Mutating a nanobody against a SPOR domain-containing protein

The target is a SPOR domain-containing protein from a Pseudomonadota bacterium, and the sequence used here may be a single domain of it.

Target sequence: MTDTPLYIQAGAFGSEANAANLRGRLQGAGIEPIFVRRDEVDGRSLYRVRVGPIGSVAEFDRILEQLRALGIEDAQLAAN

Starting nanobody (VHH): EVQLVESGGGLVQAGGSLRLSCVASGIILSTNMMAWYRQPPGNERDWVATIYRDKTYYADSVKGRFTVSRDNAKNTLYLQMNSLEPEDTATYYCWDPNRNIWGQGTLVTVSS

Computed backbone of the complex, before any changes:
């Protein structure tokens, strides 16, 4: 995966505090790199917890398994 | 108000070097994650490099030639570009992933 890294959306929240809590929990479990991206959707803030850039399919699969182990089973592939 | 402003682009001969700067204005430059992307003429915006805390990540096409860094005292993100090739010709953008804001870009043209 040269110029198109993979990202995983681990969660999305209307509350910045809730997104920060998930980020902290994932960081504490060693899941990185990680950021909370602030978007606006339909006039409201949406805080997306994203893991990436992820450079290989193997790494992507490992992170998905780590997320599942933490009870996050609906993680989604994202472009960034 | 939040702005990222790139500078340092220009015309350079193949094999040359440039250092790009991205200055954060109206905010403190993120100390967590910042990134560089580039858009070659007529093409999609491609990932170049990410700095995440004290770690750096590079696209394979630039690894070993480009170095991303930041200087928190100067509120500035840098991209050092060495051994430039014509394929590096693009508009270079910095990105603050947390705020999801982009700079307006700086053009780099590498001539053979």
């Amino acid at each position: 995966m040269t110029d198109t890294p993979l990202y995983i959306q681990a969660g999305a929240f209307g509350s910045e505090a809730n997104a920060a809590n998930l980020r902290g929990r994932l960081q504490g479990a060693g899941i990185e790199p990680i950021f909370v991206r602030r978007d606006e959707v339909d006039g409201r803030s949406l805080y997306r917890v994203r893991v990436g850039p992820i450079g290989s399919v193997a790494e992507f699969d490992r992170i998905l398994e780590q997320l599942r182990a933490l009870g996050i089973e609906d993680a989604q592939l994202a472009a960034n | 108000e939040v702005q990222l402003v790139e500078s340092g682009g220009g015309l350079v001969q193949a094999g040359g070097s440039l250092r790009l700067s991205c200055v954060a204005s109206g905010i403190i430059l993120s100390t967590n994650m910042m990134a560089w992307y580039r858009q070659p003429p007529g093409n999609e915006r491609d990932w170049v490099a990410t700095i995440y805390r004290d770690k750096t990540y590079y696209a394979d096409s630039v690894k070993g030639r480009f170095t991303v860094s930041r200087d928190n005292a100067k509120n500035t993100l840098y991209l050092q570009m060495n051994s430039l090739e014509p394929e590096d010709t693009a508009t270079y953008y910095c990105w603050d992933p947390n705020r999801n804001i982009w700079g307006q870009g700086t053009l780099v043209t590498v001539s053979s």

The site on the target includes the strand from I34 to R38, the loop residues E32 and P33 just before it, the N-terminal loop, and P53 and N80 in other loops. Numbering is sequential along each chain and follows no antibody scheme. All structures and effects on binding described here are computed, and only experiments could confirm them. Each step is made on the baseline, the best design so far, and compared with it.

The first step is N32→S in CDR1, and it ranks far worse. Binder N32 only grazes target I34 and F35, yet with serine the nanobody cannot be placed on the target with confidence. Such light contacts do not explain so large a loss, though the asparagine may help shape its own loop. N32 stays.

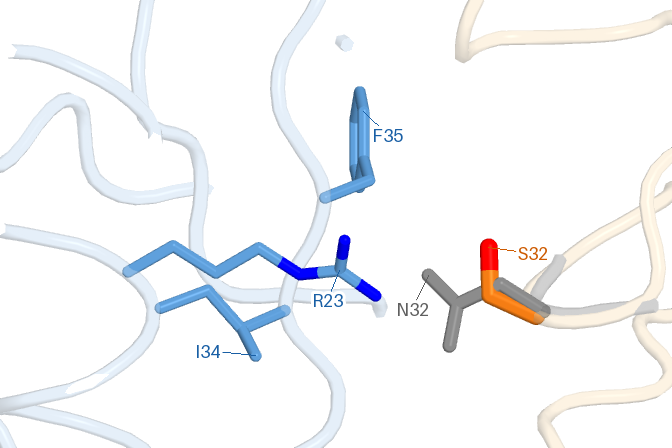
N32→S laid onto the earlier pose near target R23, I34 and F35, with the old side chain in gray, the new one in orange and target residues in blue. Only one of the repeated predictions is pictured each time, with dashes for its possible hydrogen bonds; the discussion ignores those that don't recur across predictions.

N100→T, in CDR3, is predicted to be very harmful. The asparagine lies against target R37 and hydrogen bonds to target D39, whereas the threonine variant has no reliable pose. Threonine branches close to the backbone and holds its polar group nearer in, so it may be unable to reach the same partners. The mutation is dropped.

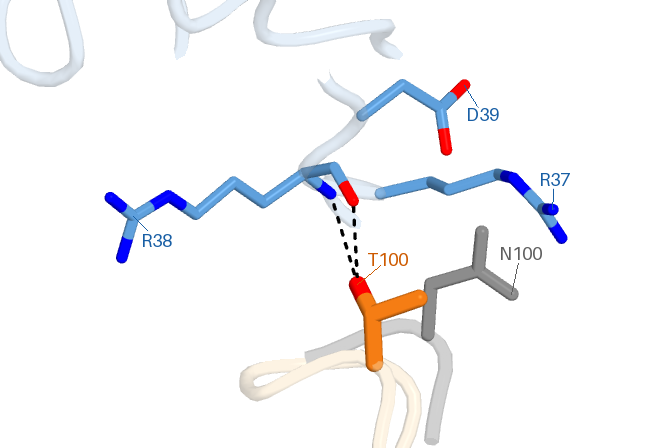
N100→T beside target R37, R38 and D39.

Y57→F in CDR2 ranks better and becomes the baseline. Both rings rest on target P33 and P53, so the contacts do not show where the gain comes from. The only chemical difference is the hydroxyl, and a reasonable inference is that this proline surface suits a wholly nonpolar side chain.

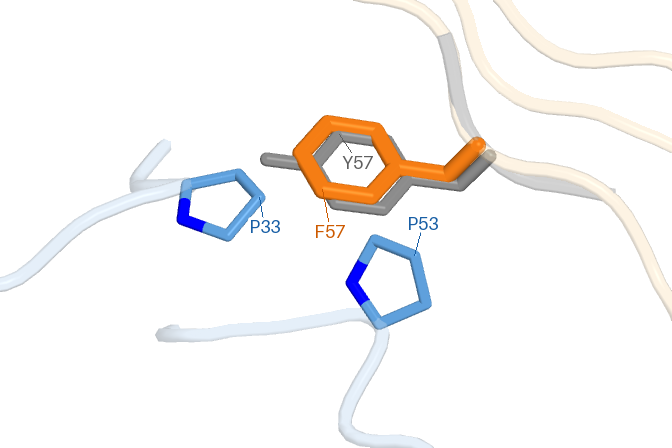
Y57→F with target P33 and P53.

The CDR3 pair W95→Q/N100→R ranks far worse. In the baseline, binder W95 covers target F35 and N80, while binder N100 engages target R37 and D39. The variant docks differently, with the glutamine just brushing target M1 and T2 and the arginine finding no lasting partner. A positive charge beside target R37 could be unfavorable, but the two effects cannot be separated here. Neither mutation is kept.

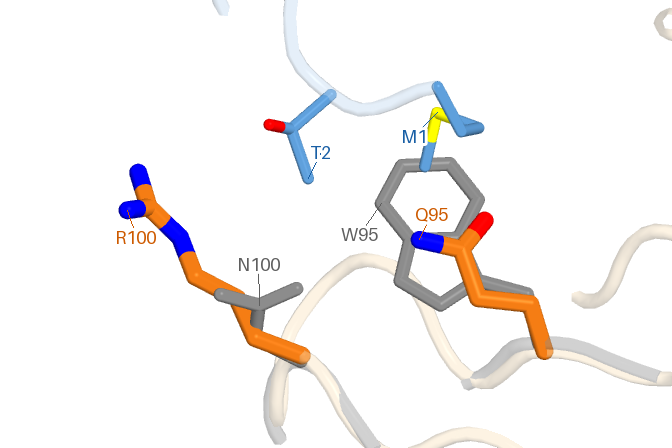
W95→Q/N100→R, with the old binder laid onto the new pose near target M1 and T2.

Back in CDR2, Y52→N is predicted to be strongly harmful. The tyrosine lies across target E32 and P33 and hydrogen bonds to target Q27 and E32. With asparagine, no dependable complex emerges. The short amide probably supplies neither the broad face of the ring nor the reach of its hydroxyl, and the baseline keeps Y52.

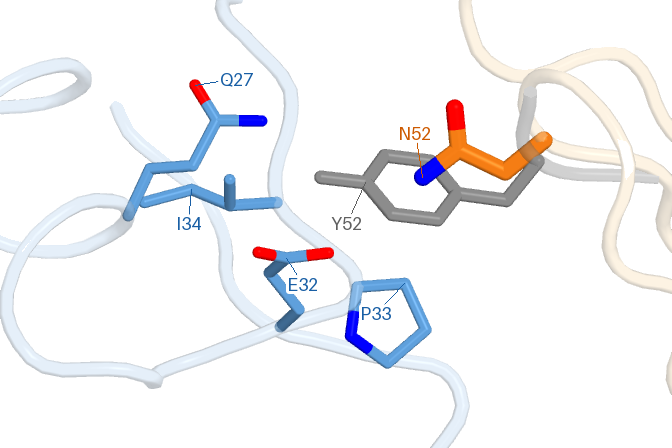
Y52→N laid onto the earlier pose, with target Q27, E32, P33 and I34.

N98→E in CDR3 is predicted to be helpful and is carried forward. The asparagine hydrogen bonds to the backbone of target V36. Glutamate gives up that bond and lies against target F35, while the main-chain hydrogen bond to target R38 persists. Its extra methylene may be what lets it meet the aromatic ring. Elsewhere, binder Y52 loses its bond to target Q27, so the design can improve without that bond.

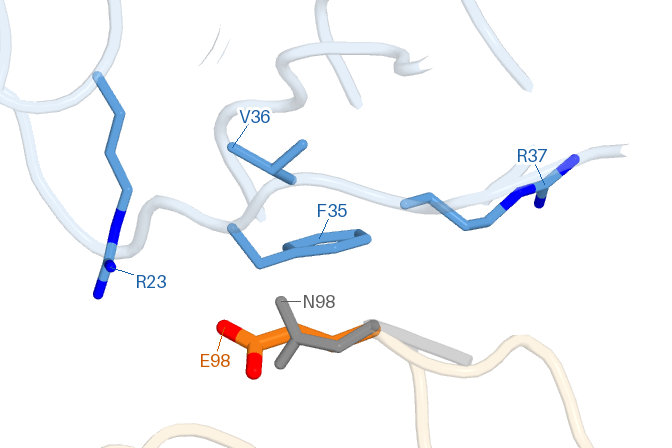
N98→E among target R23, F35, V36 and R37.

With F57→W in CDR2, the design ranks far worse. In the current baseline the phenylalanine touches target M1, P33 and P53, and tryptophan retains only M1 and P33. Binder Y52 also switches its hydrogen bond from target E32 to Q27. The larger ring may fit this patch poorly and disturb its neighbor, so more hydrophobic bulk is not automatically useful. The baseline is unchanged.

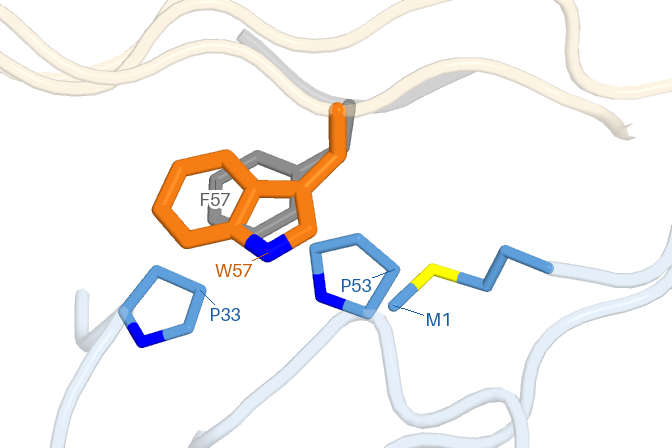
F57→W with target M1, P33 and P53.

Y52→F in CDR2 ranks worse and is set aside. The ring still lies on target E32 and P33 and now meets target I34 too, but the hydrogen bond to E32 goes with the hydroxyl. A new salt bridge between binder K55 and target E32 does not make up the difference. Removing a hydroxyl helps at binder position 57, where it has no bond to the target, but here it appears to do useful work.

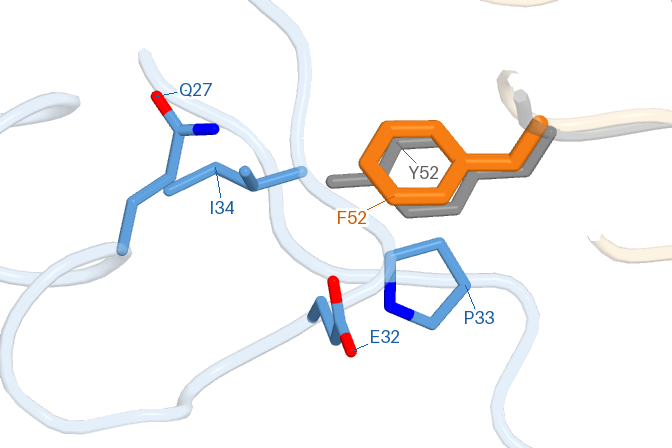
Y52→F beside target Q27, E32, P33 and I34.

A59→N, at the end of CDR2, is predicted to be very harmful. Alanine sits against target D3, and asparagine keeps that contact while adding a hydrogen bond to the D3 backbone. The cost appears in the binder framework: W47 loses its main-chain bond with target D3, and D60 loses its packing on target M1 and a bond to that residue's backbone. The larger side chain seems to displace the target's N-terminus, trading several interactions for one. A59 is retained.

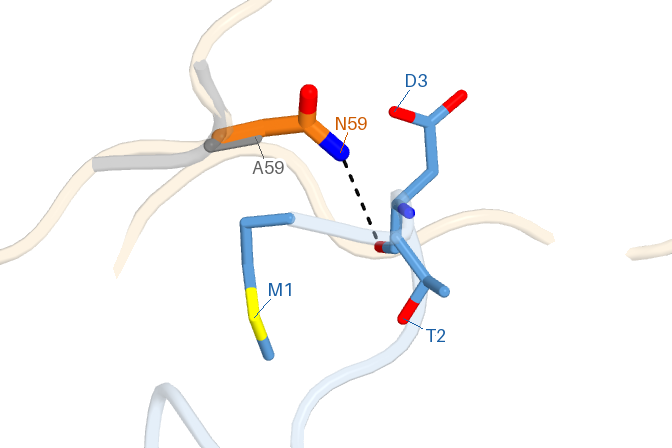
A59→N next to target M1, T2 and D3.

The CDR3 mutation N100→L ranks far worse and is discarded. Leucine touches target R37 and D39 but cannot make the asparagine's hydrogen bond to D39. Binder W95 also comes away from target N80, and binder R53 ends up near the like-charged target R23. A nonpolar side chain is probably a poor match for two charged neighbors, since it shields them from water without offering a polar partner.

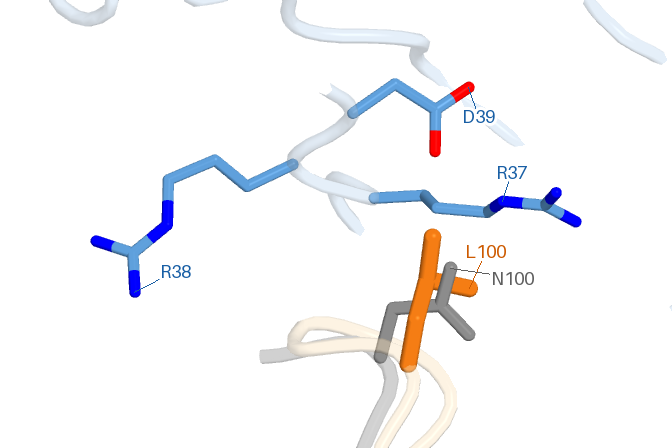
N100→L with target R37, R38 and D39.

Y52→K in CDR2 is predicted to be severely harmful. Lysine could in principle pair with target E32, but the variant has no trustworthy placement on the target. A flexible charged chain apparently cannot replace a ring that both covers target E32 and P33 and presents a hydroxyl to E32. The tyrosine stays.

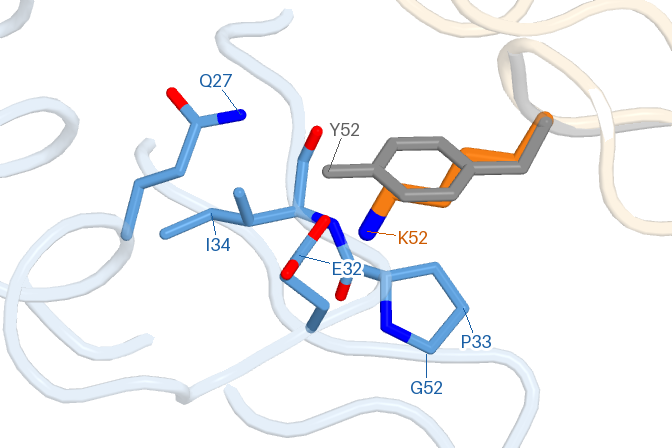
Y52→K laid onto the earlier pose near target Q27, E32, P33, I34 and G52.

Y52→N comes up again, now on the baseline carrying E98, and again ranks far worse. The tyrosine it removes bonds to target E32 and rests on target E32 and P33, and without it the pose is once more uncertain. Phenylalanine costs less than asparagine or lysine, which suggests that the ring is the main requirement and the hydroxyl an added benefit. The baseline holds.

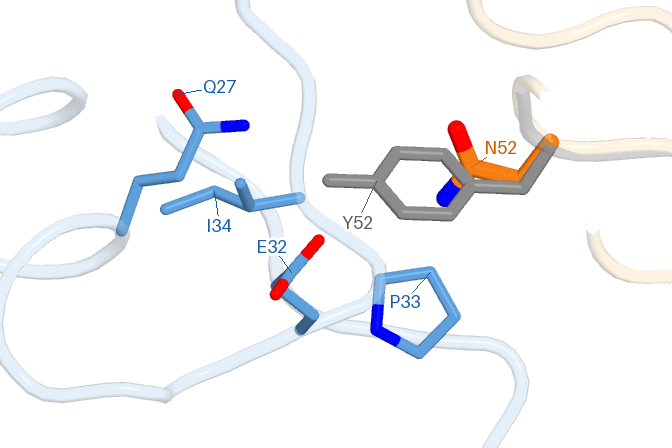
Y52→N overlaid on the earlier pose, alongside target Q27, E32, P33 and I34.

W95→S in CDR3 is predicted to be harmless, ranking about level with the baseline. By this point the tryptophan leans only on target N80, and serine makes no consistent contact with the target. That packing therefore seems to contribute little. With no gain from the change, W95 remains.

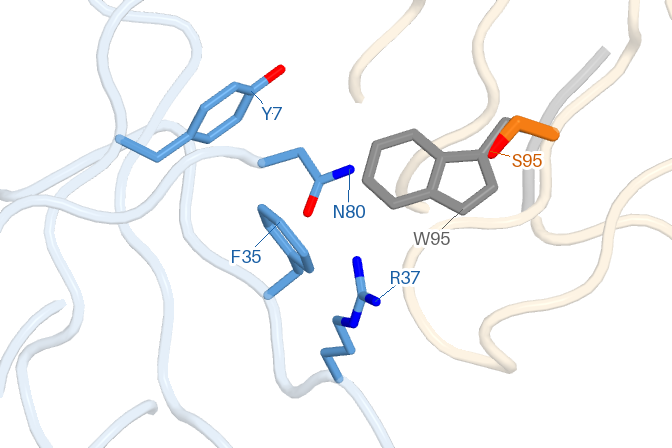
W95→S with target Y7, F35, R37 and N80.

N100→D in CDR3 ranks better and gives a new baseline. Aspartate keeps the asparagine's shape and its packing on target R37, and exchanges the hydrogen bond to target D39 for a salt bridge with R37. The backbone of binder P97 also gains a hydrogen bond to that arginine. These gains appear to outweigh two possible costs: binder R99 now sits near the like-charged target R38, and binder F57 loses touch with target P53.

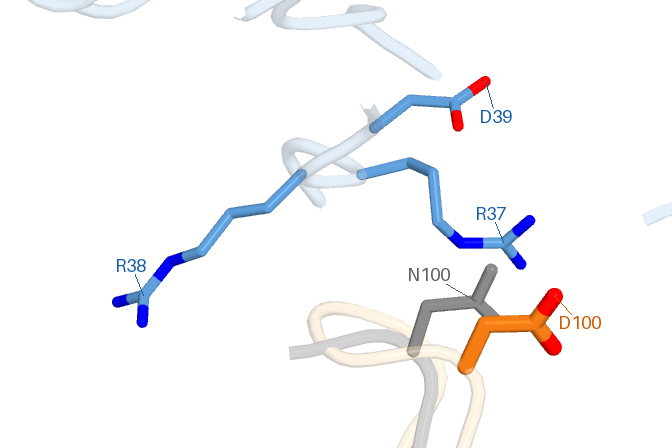
N100→D beside target R37, R38 and D39.

M33→L/F57→A, spanning CDR1 and CDR2, is predicted to be very harmful. Binder M33 lies on target P33 and F35, and binder F57 on target M1 and P33. The double mutant yields no convincing complex. Changing both residues may strip too much nonpolar cover from target P33, though the loss cannot be assigned to either alone. Both mutations are dropped.

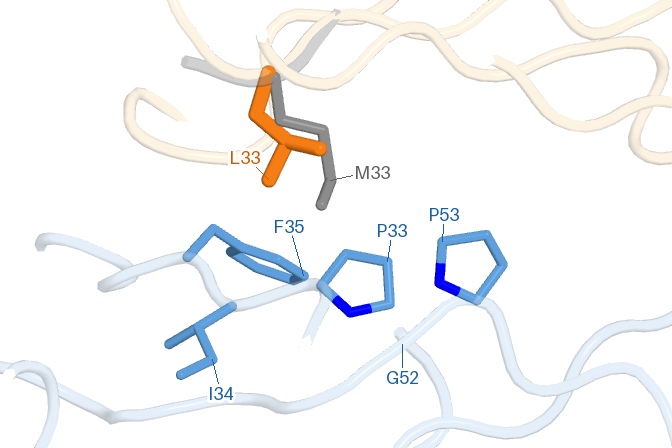
M33→L laid onto the earlier pose, with target P33, I34, F35, G52 and P53.

The CDR2 pair F57→M/Y58→W is predicted to be helpful, and both mutations enter the baseline. Methionine keeps the contacts with target M1 and P33 and recovers the one with target P53, perhaps because a flexible nonpolar chain adapts to the patch more easily than a ring. Binder position 58 only skims target M1, as either tyrosine or tryptophan. The visible change is at position 57, but neither mutation is tested alone, so the credit belongs to the pair.

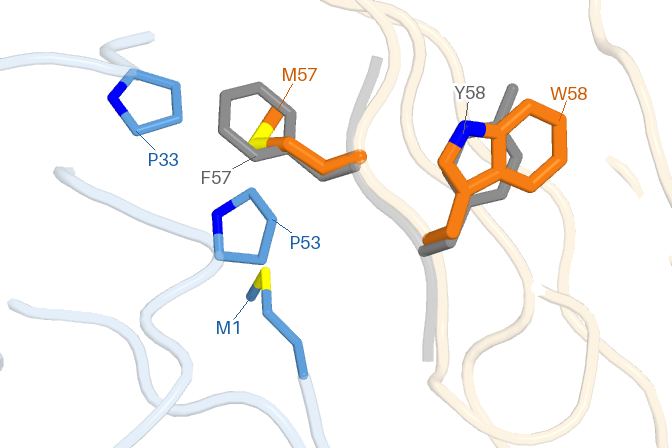
F57→M/Y58→W near target M1, P33 and P53.

E98→D, a shortening by one carbon in CDR3, ranks far worse. Glutamate lies along target F35 and V36. Aspartate loses that packing and hydrogen bonds to the V36 backbone, much as the original asparagine does, while keeping the main-chain bond with target R38. Binder P97 loses its bond to target R37, and binder D100 comes near the like-charged target D39, although binder R99 is no longer close to target R38. Since the charge is unchanged, glutamate's advantage probably lies in its length. E98 stays.

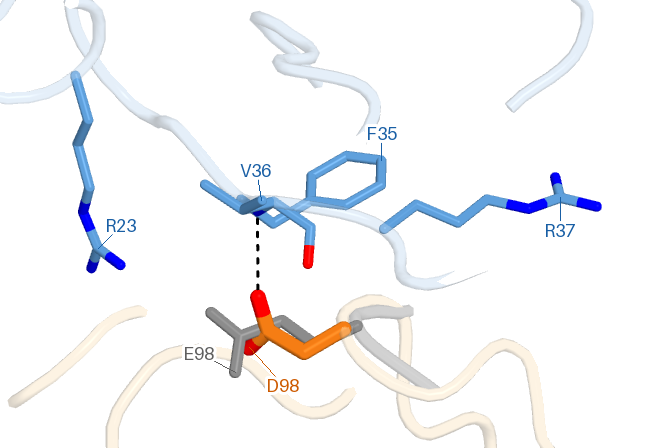
E98→D among target R23, F35, V36 and R37.

P97→I/E98→T in CDR3 is predicted to be strongly harmful and is not kept. In the baseline both residues touch target F35, the glutamate also meets target V36, and their backbones bond to target R37 and R38 respectively. The variant cannot be docked with confidence. Losing proline's rigidity and introducing two β-branched residues may reshape the loop, but the share of each mutation is unknown.

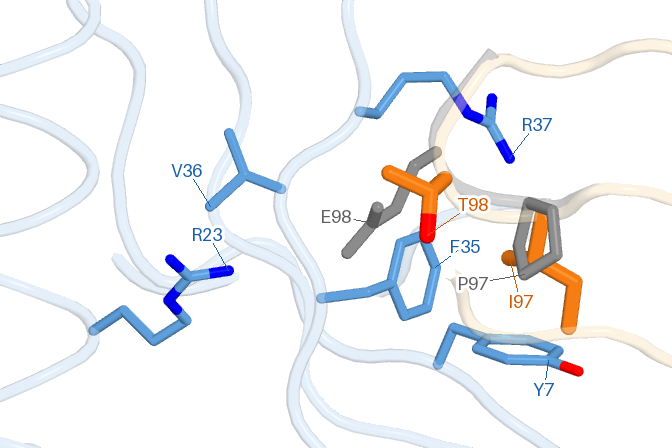
P97→I/E98→T laid onto the earlier pose near target Y7, R23, F35, V36 and R37.

W95→L in CDR3 ranks far worse, leaving the baseline as it is. The tryptophan rests on target N80, while the leucine variant has no reliable pose. Losing that contact cannot be the explanation, because serine loses it too and ranks about the same. Leucine may fit awkwardly within the nanobody itself, but the contacts leave the cause open.

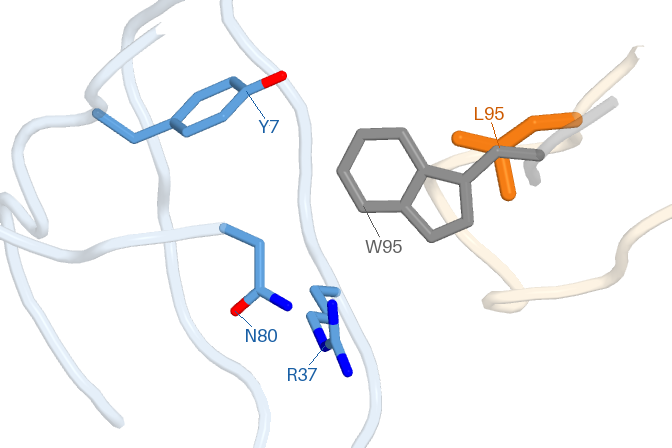
W95→L with target Y7, R37 and N80.

The best design overall carries Y57→M/Y58→W/N98→E/N100→D. It ranks far better than the starting nanobody, and its interface is predicted with confidence.

Final sequence: EVQLVESGGGLVQAGGSLRLSCVASGIILSTNMMAWYRQPPGNERDWVATIYRDKTMWADSVKGRFTVSRDNAKNTLYLQMNSLEPEDTATYYCWDPERDIWGQGTLVTVSS

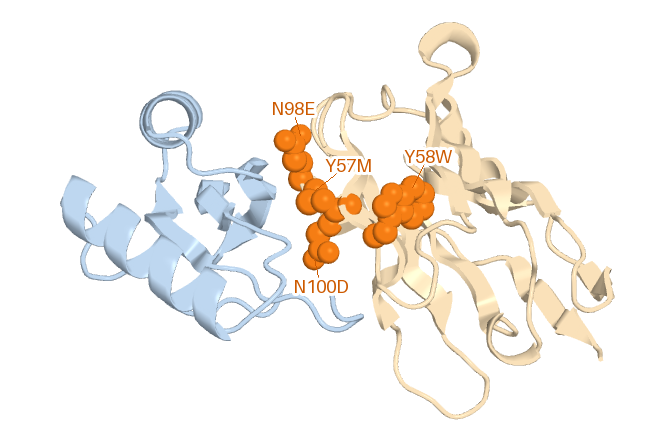
The whole final complex, with the target in pale blue, the binder in pale orange and the side chains that differ from the start as orange spheres.

Along the target strand, the predictions favor a CDR3 that combines backbone hydrogen bonds with closely matched side chains. Binder P97 and E98 rest on target F35 and bond through their backbones to target R37 and R38, and position 98 does best with the length of glutamate. Binder position 100 does best as aspartate, paired with target R37. Aspartate at 98 and threonine or leucine at 100 are strongly disfavored.

Around target E32, P33 and P53, the predictions favor tyrosine at binder position 52, apparently for both its ring and its hydroxyl, and a medium-sized nonpolar residue at 57, either phenylalanine or, better, methionine together with W58. Binder M33 adds nonpolar contact with target P33 and F35, and binder N32, which bonds to the backbone of target I34 in the final model, is best left alone. The framework contributes modelled contacts that no step mutates: binder Y37 bonds to target Y7, and binder W47 and D60 hold the target's N-terminus, with a small alanine favored nearby at 59.

The predictions argue against removing the ring at binder position 52, enlarging 57 to tryptophan, and putting leucine at 95, even though serine is tolerated there. They also disfavor gaining a single hydrogen bond or salt bridge at the expense of the packing and hydrogen bonds already in place.